# Binder design against a Bacillus TRAG family protein

Target: MESATNLLAGIILYLNQRHGNLYYLDLEKVREFVQQAKEKDPYLLELSELLKKDHPAYQMFSVLALSAKETRQGTISTLLRILDEQQEQYEKLEKQREYLGFQY

Starting binder: SSSEEAEEIIDPLLARAASIYNDLQDAAEKAASSSDDDDDDEDEEILKKLLSLLFDLPQIGKELDILIAIIRSS

Backbone model:
């Protein structure tokens, strides 16, 4: 099981419930969350304490927040790298769409 | 008449956005409930699906914004 996948899922469930807007959530919003979690070690623990125990993100944040610091920071760094790679691909696709739209 | 044209164009986009939003929620819930040691290939597939849906959803919002602006200017 990929811990980075579980963290991403938890972030999505958290942000979806908090905002509830069809268009709010994107890769940038998720990346901003992950960056905060990387910069502030207790970030996930503090968020888990605000969530109801039956919230699906509660378990994801709590398990990671209670893991060893090396494991937690490794998972956060892995997800951040994945998001940065995906953001780079997204920017390439946007440039291609602008170029093709300009030609048509 | 222009409100009828707007619904005919916008309604499929709203349905697609709602479908993507629901698929995103379902995939995230599936990933969150999978706490056992599953194989890494399944987790990677879920990860790629989540990333793809996160990419697609804002594109539909951009298309909707353009259509709404065109309709409001008519």
């Amino acid at each position: 099981m990929e811990s980075a996948t579980n963290l991403l899922a938890g972030i999505i469930l958290y942000l979806n419930q908090r905002h509830g807007n069809l268009y709010y959530l994107d890769l940038e919003k998720v990346r901003e969350f992950v960056q905060q979690a990387k910069e502030k070690d207790p970030y996930l623990l503090e968020l888990s304490e605000l969530l109801k125990k039956d919230h699906p993100a509660y378990q994801m944040f709590s398990v990671l927040a209670l893991s060893a610091k090396e494991t937690r920071q490794g998972t956060i760094s892995t997800l951040l790298r994945i998001l940065d790679e995906q953001q780079e691909q997204y920017e390439k696709l946007e440039k291609q769409r602008e170029y093709l739209g300009f030609q048509y | 008449s222009s409100s009828e044209e707007a619904e005919e164009i916008i309604d499929p986009l709203l349905a697609r956005a709602a479908s993507i939003y629901n698929d995103l929620q379902d995939a995230a819930e599936k990933a969150a409930s999978s706490s056992d040691d599953d194989d890494d290939d399944e987790d990677e597939e879920i990860l790629k699906k989540l990333l793809s849906l996160l990419f697609d959803l804002p594109q539909i919002g951009k298309e909707l914004d353009i259509l709404i602006a065109i309709i409001r200017s008519s």

All structures, and all verdicts on whether binding rises, falls or holds, are computed rather than measured.

## Design 1

The starting binder is the first reference. Its Ala28 (helix 1) packs against target Ala9, Ile12 and Leu13, and its Gln59 (helix 2) hydrogen-bonds to target Tyr90. What follows from mutating alanine 28 to serine and glutamine 59 to leucine?

Result: Computed binding goes down, and the pose is uncertain. A hydroxyl may suit that nonpolar patch poorly, and leucine cannot keep the hydrogen bond.

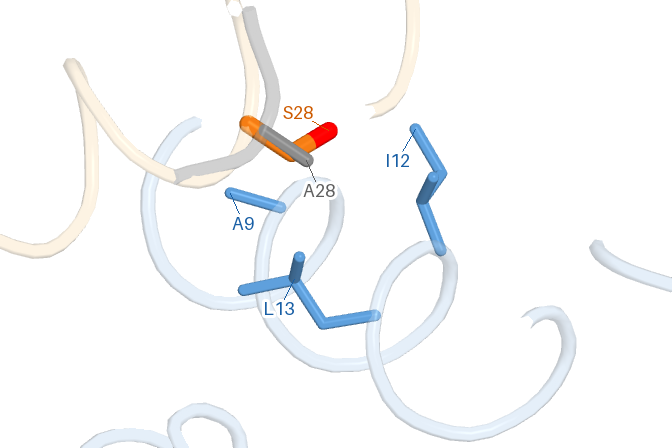
Alanine 28 to serine near Ala9, Ile12 and Leu13, with the old side chain gray, the new orange and the target blue. These views use one predicted model apiece and draw its polar contacts as dashes; some don't hold up in repeat predictions, and the text doesn't count them.

## Design 2

Binder Ala17 and Glu29 graze the target, Asp43 meets its Glu2, and Leu54 (helix 2) nestles among its Ile12, Leu25, Asp26, Leu27 and Val30. How do alanine 17 to leucine, glutamate 29 to leucine, aspartate 43 to threonine and leucine 54 to tyrosine fare?

Result: They are predicted to destabilize the complex severely, leaving no reliable pose. Tyrosine may overfill the largely hydrophobic pocket, though it is not tested alone.

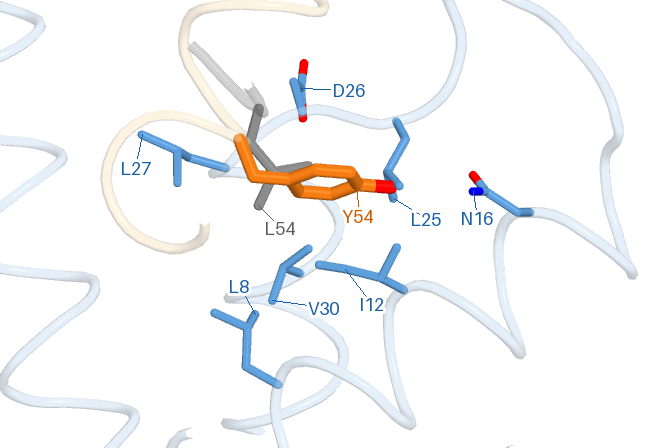
Leucine 54 to tyrosine, overlaid on the reference pose, near target Ile12, Leu25, Leu27 and Val30.

## Design 3

On helix 2, binder Leu51 touches target Gln86, a turn from the pocket-filling Leu54. What about leucine 51 to phenylalanine with leucine 54 to phenylalanine?

Result: Computed binding drops, without a dependable pose. Both positions stay nonpolar, so size or shape is the likelier problem.

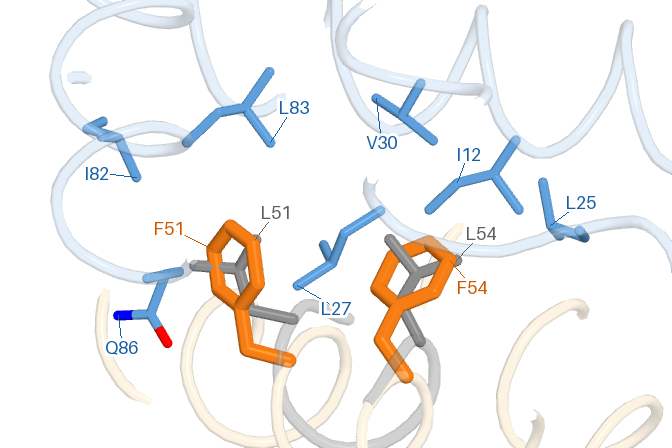
Leucines 51 and 54 to phenylalanine near target Ile12, Leu27, Ile82 and Gln86.

## Design 4

Binder Glu29 brushes target Leu13, while Leu47 (helix 2) rests on target Ile82. What do glutamate 29 to serine and leucine 47 to histidine do?

Result: The pair is predicted to destabilize the complex, and the binder's placement is unclear. Polar histidine may replace leucine's hydrophobic packing poorly.

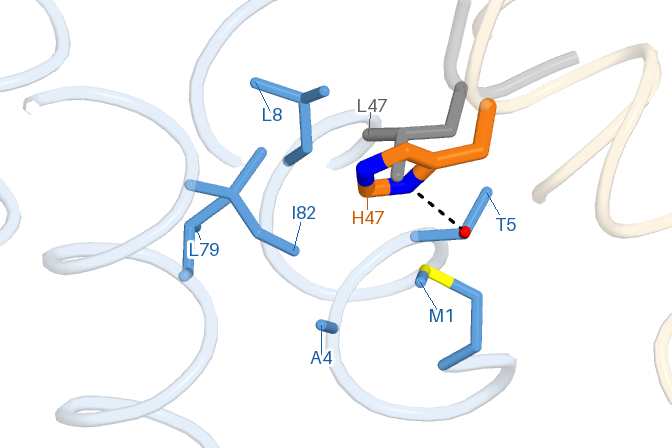
Leucine 47 to histidine near target Met1, Thr5, Leu8 and Ile82.

## Design 5

Binder Ala18 skims target Leu22; on helix 2, Asp43 lies against target Glu2 and Gln59 bonds to Tyr90. What follows from alanine 18 to glutamine, aspartate 43 to lysine and glutamine 59 to lysine?

Result: Computed binding goes up, making this the reference. Lys43 packs on target Glu2 and hydrogen-bonds to Asn6. Removing an acid beside an acid plausibly helps, although Lys59 now sits near the target's like-charged Arg97.

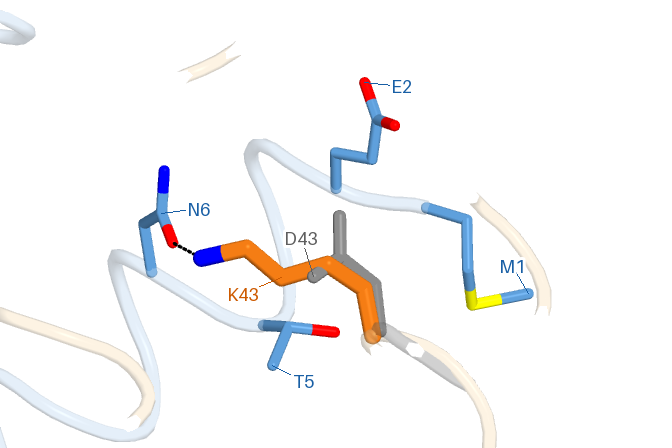
Aspartate 43 to lysine near target Met1, Glu2, Thr5 and Asn6.

## Design 6

Binder Leu14 grazes target Tyr23, and Phe55 (helix 2) packs on target Leu27 and Tyr90. How do leucine 14 to glutamate and phenylalanine 55 to tyrosine fare?

Result: Computed binding is essentially unchanged, so the reference stays. Tyr55 keeps the packing and hydrogen-bonds to target Glu94, perhaps only repaying the cost of shedding water.

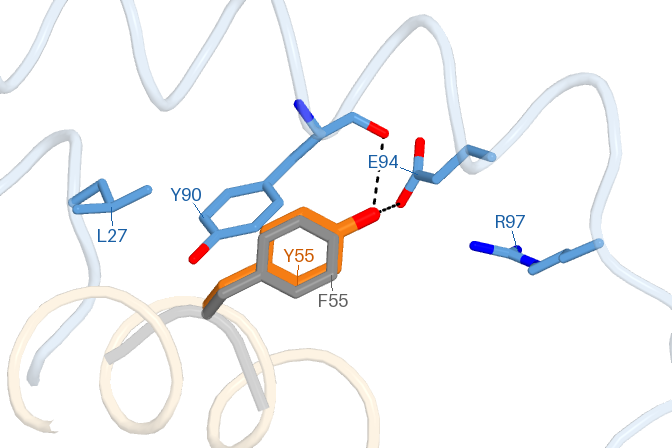
Phenylalanine 55 to tyrosine near target Leu27, Tyr90 and Glu94.

## Design 7

Binder Leu24 (helix 1) covers target Ile12, and Leu47 now contacts target Met1 and Thr5. What about leucine 24 to asparagine with leucine 47 to aspartate?

Result: Computed binding plunges, and no trustworthy pose emerges. Both mutations shorten nonpolar side chains and add polarity, probably sacrificing hydrophobic packing.

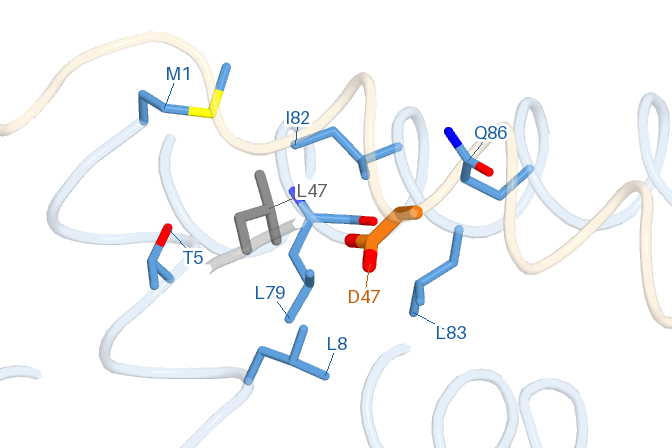
Leucine 47 to aspartate, overlaid on the reference pose, near target Met1, Thr5 and Leu8.

## Design 8

Along binder helix 1, Tyr21 lies on target Asn16 and Leu22, while Ala17 and Glu29 make glancing contact. What do alanine 17 to asparagine, tyrosine 21 to lysine and glutamate 29 to arginine do?

Result: They are predicted to destabilize the complex, with the pose in doubt. Charged lysine may suit the surface near target Leu22 poorly, but the effects cannot be separated.

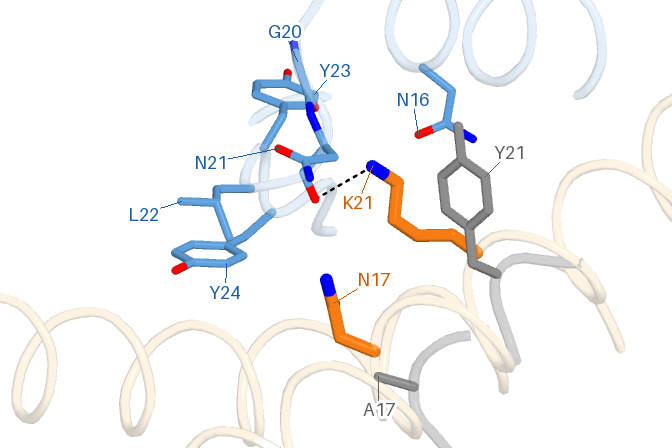
Tyrosine 21 to lysine and alanine 17 to asparagine near target Asn16, Leu22 and Tyr23.

## Design 9

Binder Leu24 sits on target Ile12, and Leu51 against target Leu8 and Gln86. What follows from leucine 24 to tyrosine and leucine 51 to methionine?

Result: Computed binding falls sharply, and the binder cannot be placed reliably. With design 7, this suggests that position 24 prefers leucine's size and nonpolar character, though methionine may share the blame.

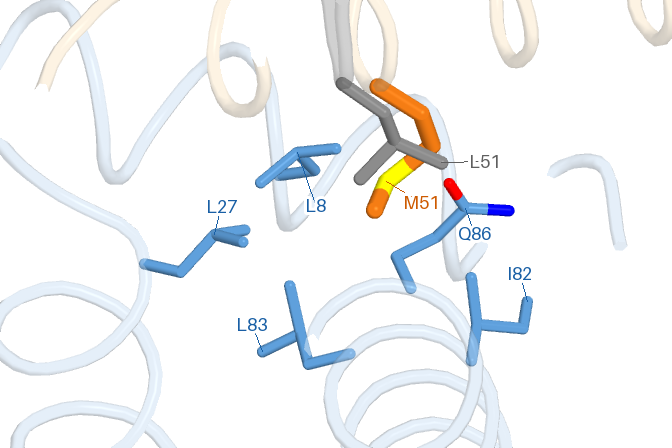
Leucine 51 to methionine near target Leu8, Ile82 and Gln86.

## Design 10

Binder Tyr21 contacts target Asn16 and Leu22, Phe55 contacts Leu27 and Tyr90, and Pro58 contacts Asp26; Glu44 has no steady partner. How do tyrosine 21 to leucine, glutamate 44 to arginine, phenylalanine 55 to tyrosine and proline 58 to glycine fare?

Result: The set is predicted to stabilize the complex and becomes the reference. Binder Leu21 and Ala17 pack on target Tyr24, Leu57 reaches Leu25, and Tyr55 bonds to Glu94. Since Tyr55 brought no gain in design 6, better seating against the target's loop may matter more.

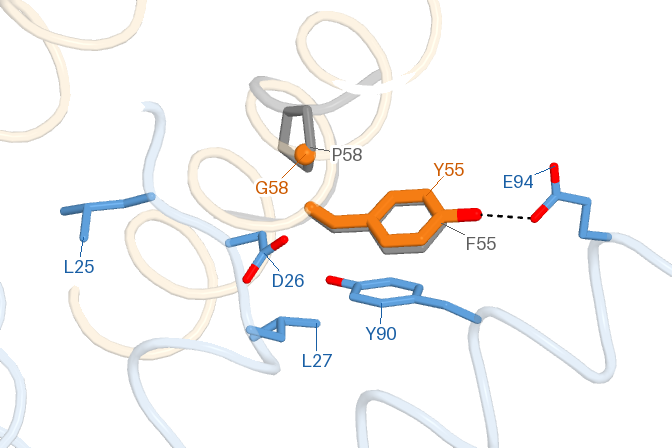
Phenylalanine 55 to tyrosine and proline 58 to glycine near target Asp26, Leu27, Tyr90 and Glu94.

## Design 11

Binder Leu51 touches target Gln86, and Tyr55 engages target Leu27, Tyr90 and Glu94. What about leucine 51 to proline with tyrosine 55 to asparagine?

Result: Predicted destabilization is severe, with no credible pose. Proline probably disrupts helix 2, and asparagine offers little nonpolar surface.

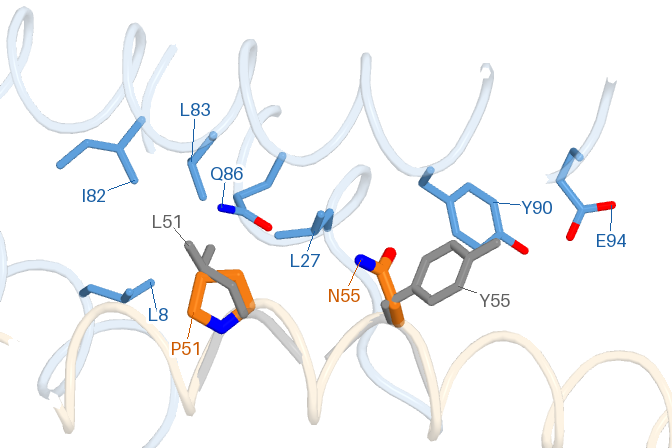
Leucine 51 to proline and tyrosine 55 to asparagine near target Leu27, Gln86 and Tyr90.

## Design 12

Binder Leu14 (helix 1) just reaches target Tyr24, and Asp65 (helix 2) has no lasting contact. What do leucine 14 to glutamate and aspartate 65 to alanine do?

Result: Computed binding holds level, and the reference stands. Both positions remain peripheral, which likely explains the tolerance.

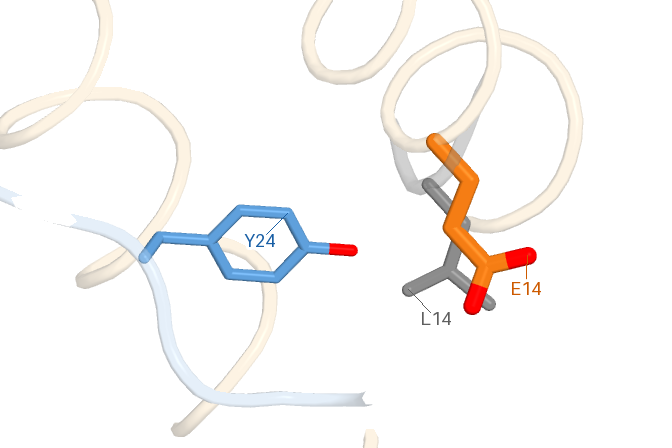
Leucine 14 to glutamate near target Tyr24.

## Design 13

On binder helix 2, Leu50 packs against target Leu8 and Ile12, while Gly61 lacks a steady contact. What follows from leucine 50 to methionine and glycine 61 to tyrosine?

Result: Computed binding rises, giving a new reference. Met50 also reaches target Ala9, Tyr61 lies across Tyr24, Leu25 and Asp26, and binder Asp65 hydrogen-bonds to Tyr24, which loses other partners. Either mutation could help by burying more surface.

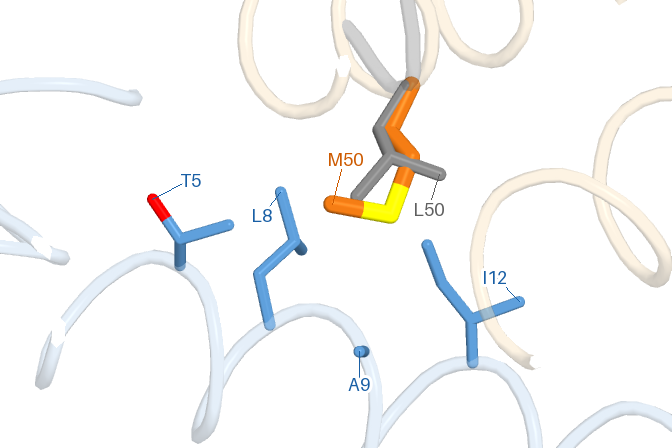
Leucine 50 to methionine near target Thr5, Leu8, Ala9 and Ile12.

## Design 14

On binder helix 1, Gln25 hydrogen-bonds to target Asn16, and Ala31 skims target Thr5, Asn6 and Ala9. How do glutamine 25 to valine and alanine 31 to valine fare?

Result: This pair is predicted to stabilize the complex and is carried forward as the reference. Val25 trades the bond for packing, Val31 settles onto the residues alanine skimmed, and binder Ser52 gains a backbone hydrogen bond with target Tyr90. A snugger fit apparently outweighs the lost bond.

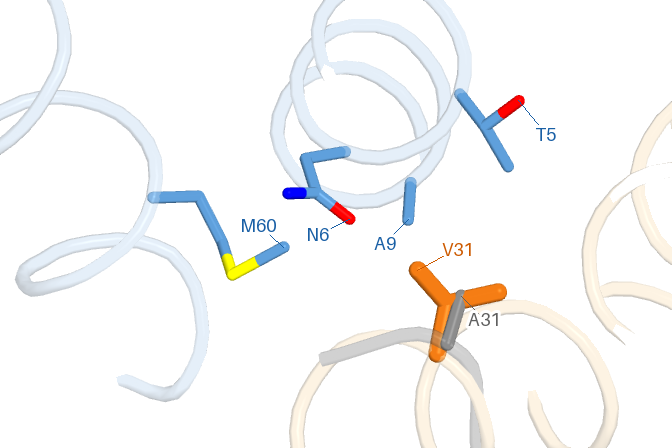
Alanine 31 to valine near target Thr5, Asn6 and Ala9.

## Design 15

Binder Leu51 contacts target Leu8, Ile82 and Gln86, and Tyr61 covers Tyr24 and Leu25; binder Asp36, in a loop, and Lys49 touch little or nothing. What about aspartate 36 to glycine, lysine 49 to alanine, leucine 51 to isoleucine and tyrosine 61 to isoleucine?

Result: Computed binding goes down. Ile51 shifts toward target Leu83 and Ile61 to Tyr23, while Asp65 loses its bond to Tyr24. Losing the ring's coverage of the loop may be responsible.

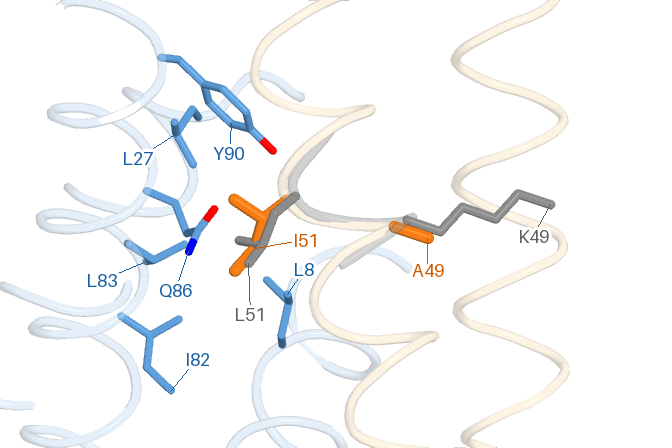
Leucine 51 to isoleucine and lysine 49 to alanine, shown with target Leu8, Ile82, Leu83 and Gln86.

## Design 16

Binder Glu8 and Leu14 (helix 1) have no steady partners, and Leu51 meets target Leu8, Ile82 and Gln86. What do glutamate 8 to alanine, leucine 14 to glutamate and leucine 51 to isoleucine do?

Result: Computed binding barely moves, and the reference remains. Ile51 packs on target Leu83 and Gln86, while binder Leu47 takes over Leu8 and Ile82. Isoleucine thus seems tolerable, pointing to other mutations in design 15.

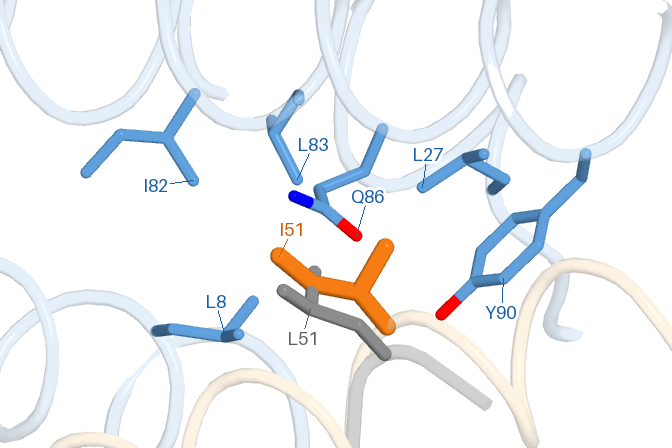
Leucine 51 to isoleucine near target Leu8, Ile82, Leu83 and Gln86.

## Design 17

Binder Leu47 lies on target Met1 and Thr5, and Leu54 fills the pocket around Ile12 and Leu27. What follows from leucine 47 to asparagine and leucine 54 to isoleucine?

Result: The mutations are predicted to destabilize the complex. Asn47 hydrogen-bonds to target Thr5 but gives up Met1, and Ile54 loses Leu25. The new bond seemingly cannot repay the lost packing.

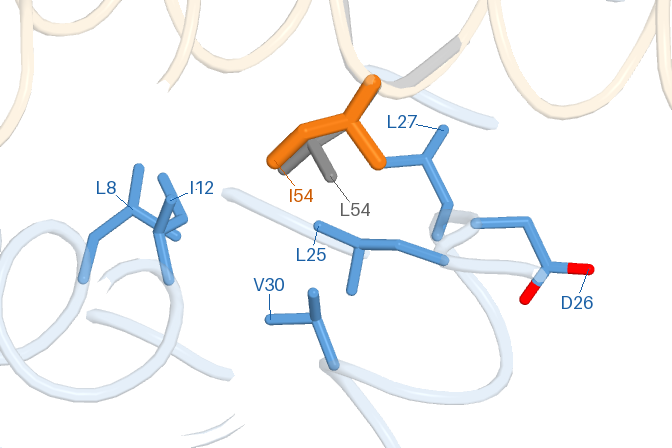
Leucine 54 to isoleucine near target Ile12, Leu25, Leu27 and Val30.

## Design 18

Binder Ala32 touches target Met60, Lys43 pairs with Glu2 and Asn6, and Tyr55 engages Leu27, Tyr90 and Glu94. How do alanine 32 to isoleucine, lysine 43 to histidine and tyrosine 55 to methionine fare?

Result: Computed binding stays about the same, as does the reference. His43 loses lysine's salt bridge and hydrogen bond, and Met55 keeps target Leu27 and Tyr90 but not Glu94. Ile32 adds packing on target Ala9 and Leu13, which may compensate.

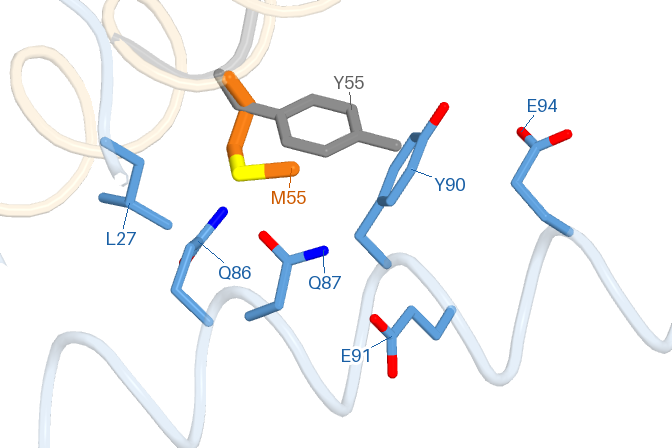
Tyrosine 55 to methionine near target Leu27, Gln86, Tyr90 and Glu94.

## What this target wants

Design 14 is the best overall, with a confidently modelled interface and computed binding far above the starting binder's.

Final binder: SSSEEAEEIIDPLLARAQSILNDLVDAAEKVASSSDDDDDDEKREILKKMLSLLYDLGKIYKELDILIAIIRSS

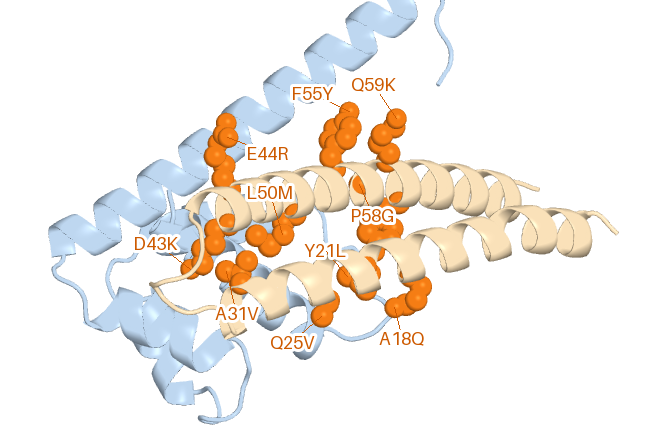
The final complex, with the target pale blue, the binder pale orange and side chains differing from the start as orange spheres.

Most evidence comes from combined mutations, so individual assignments are inferences. The predictions favor a hydrophobic core around target Leu8, Ala9, Ile12 and Leu27: binder leucines at 24, 47 and 54, alanine at 28, methionine at 50, and leucine or isoleucine at 51.

Around that core, they favor valines at binder positions 25 and 31, a large, mostly nonpolar residue at 55 against target Tyr90, and tyrosine at 61 over the Tyr24 loop. Lysines at 43 and 59 complement target Glu2 and Glu94, though Lys43 appears replaceable.

The predictions argue against polar residues at binder positions 24, 28 and 47, aromatic rings at 24, 51 and 54, and proline at 51.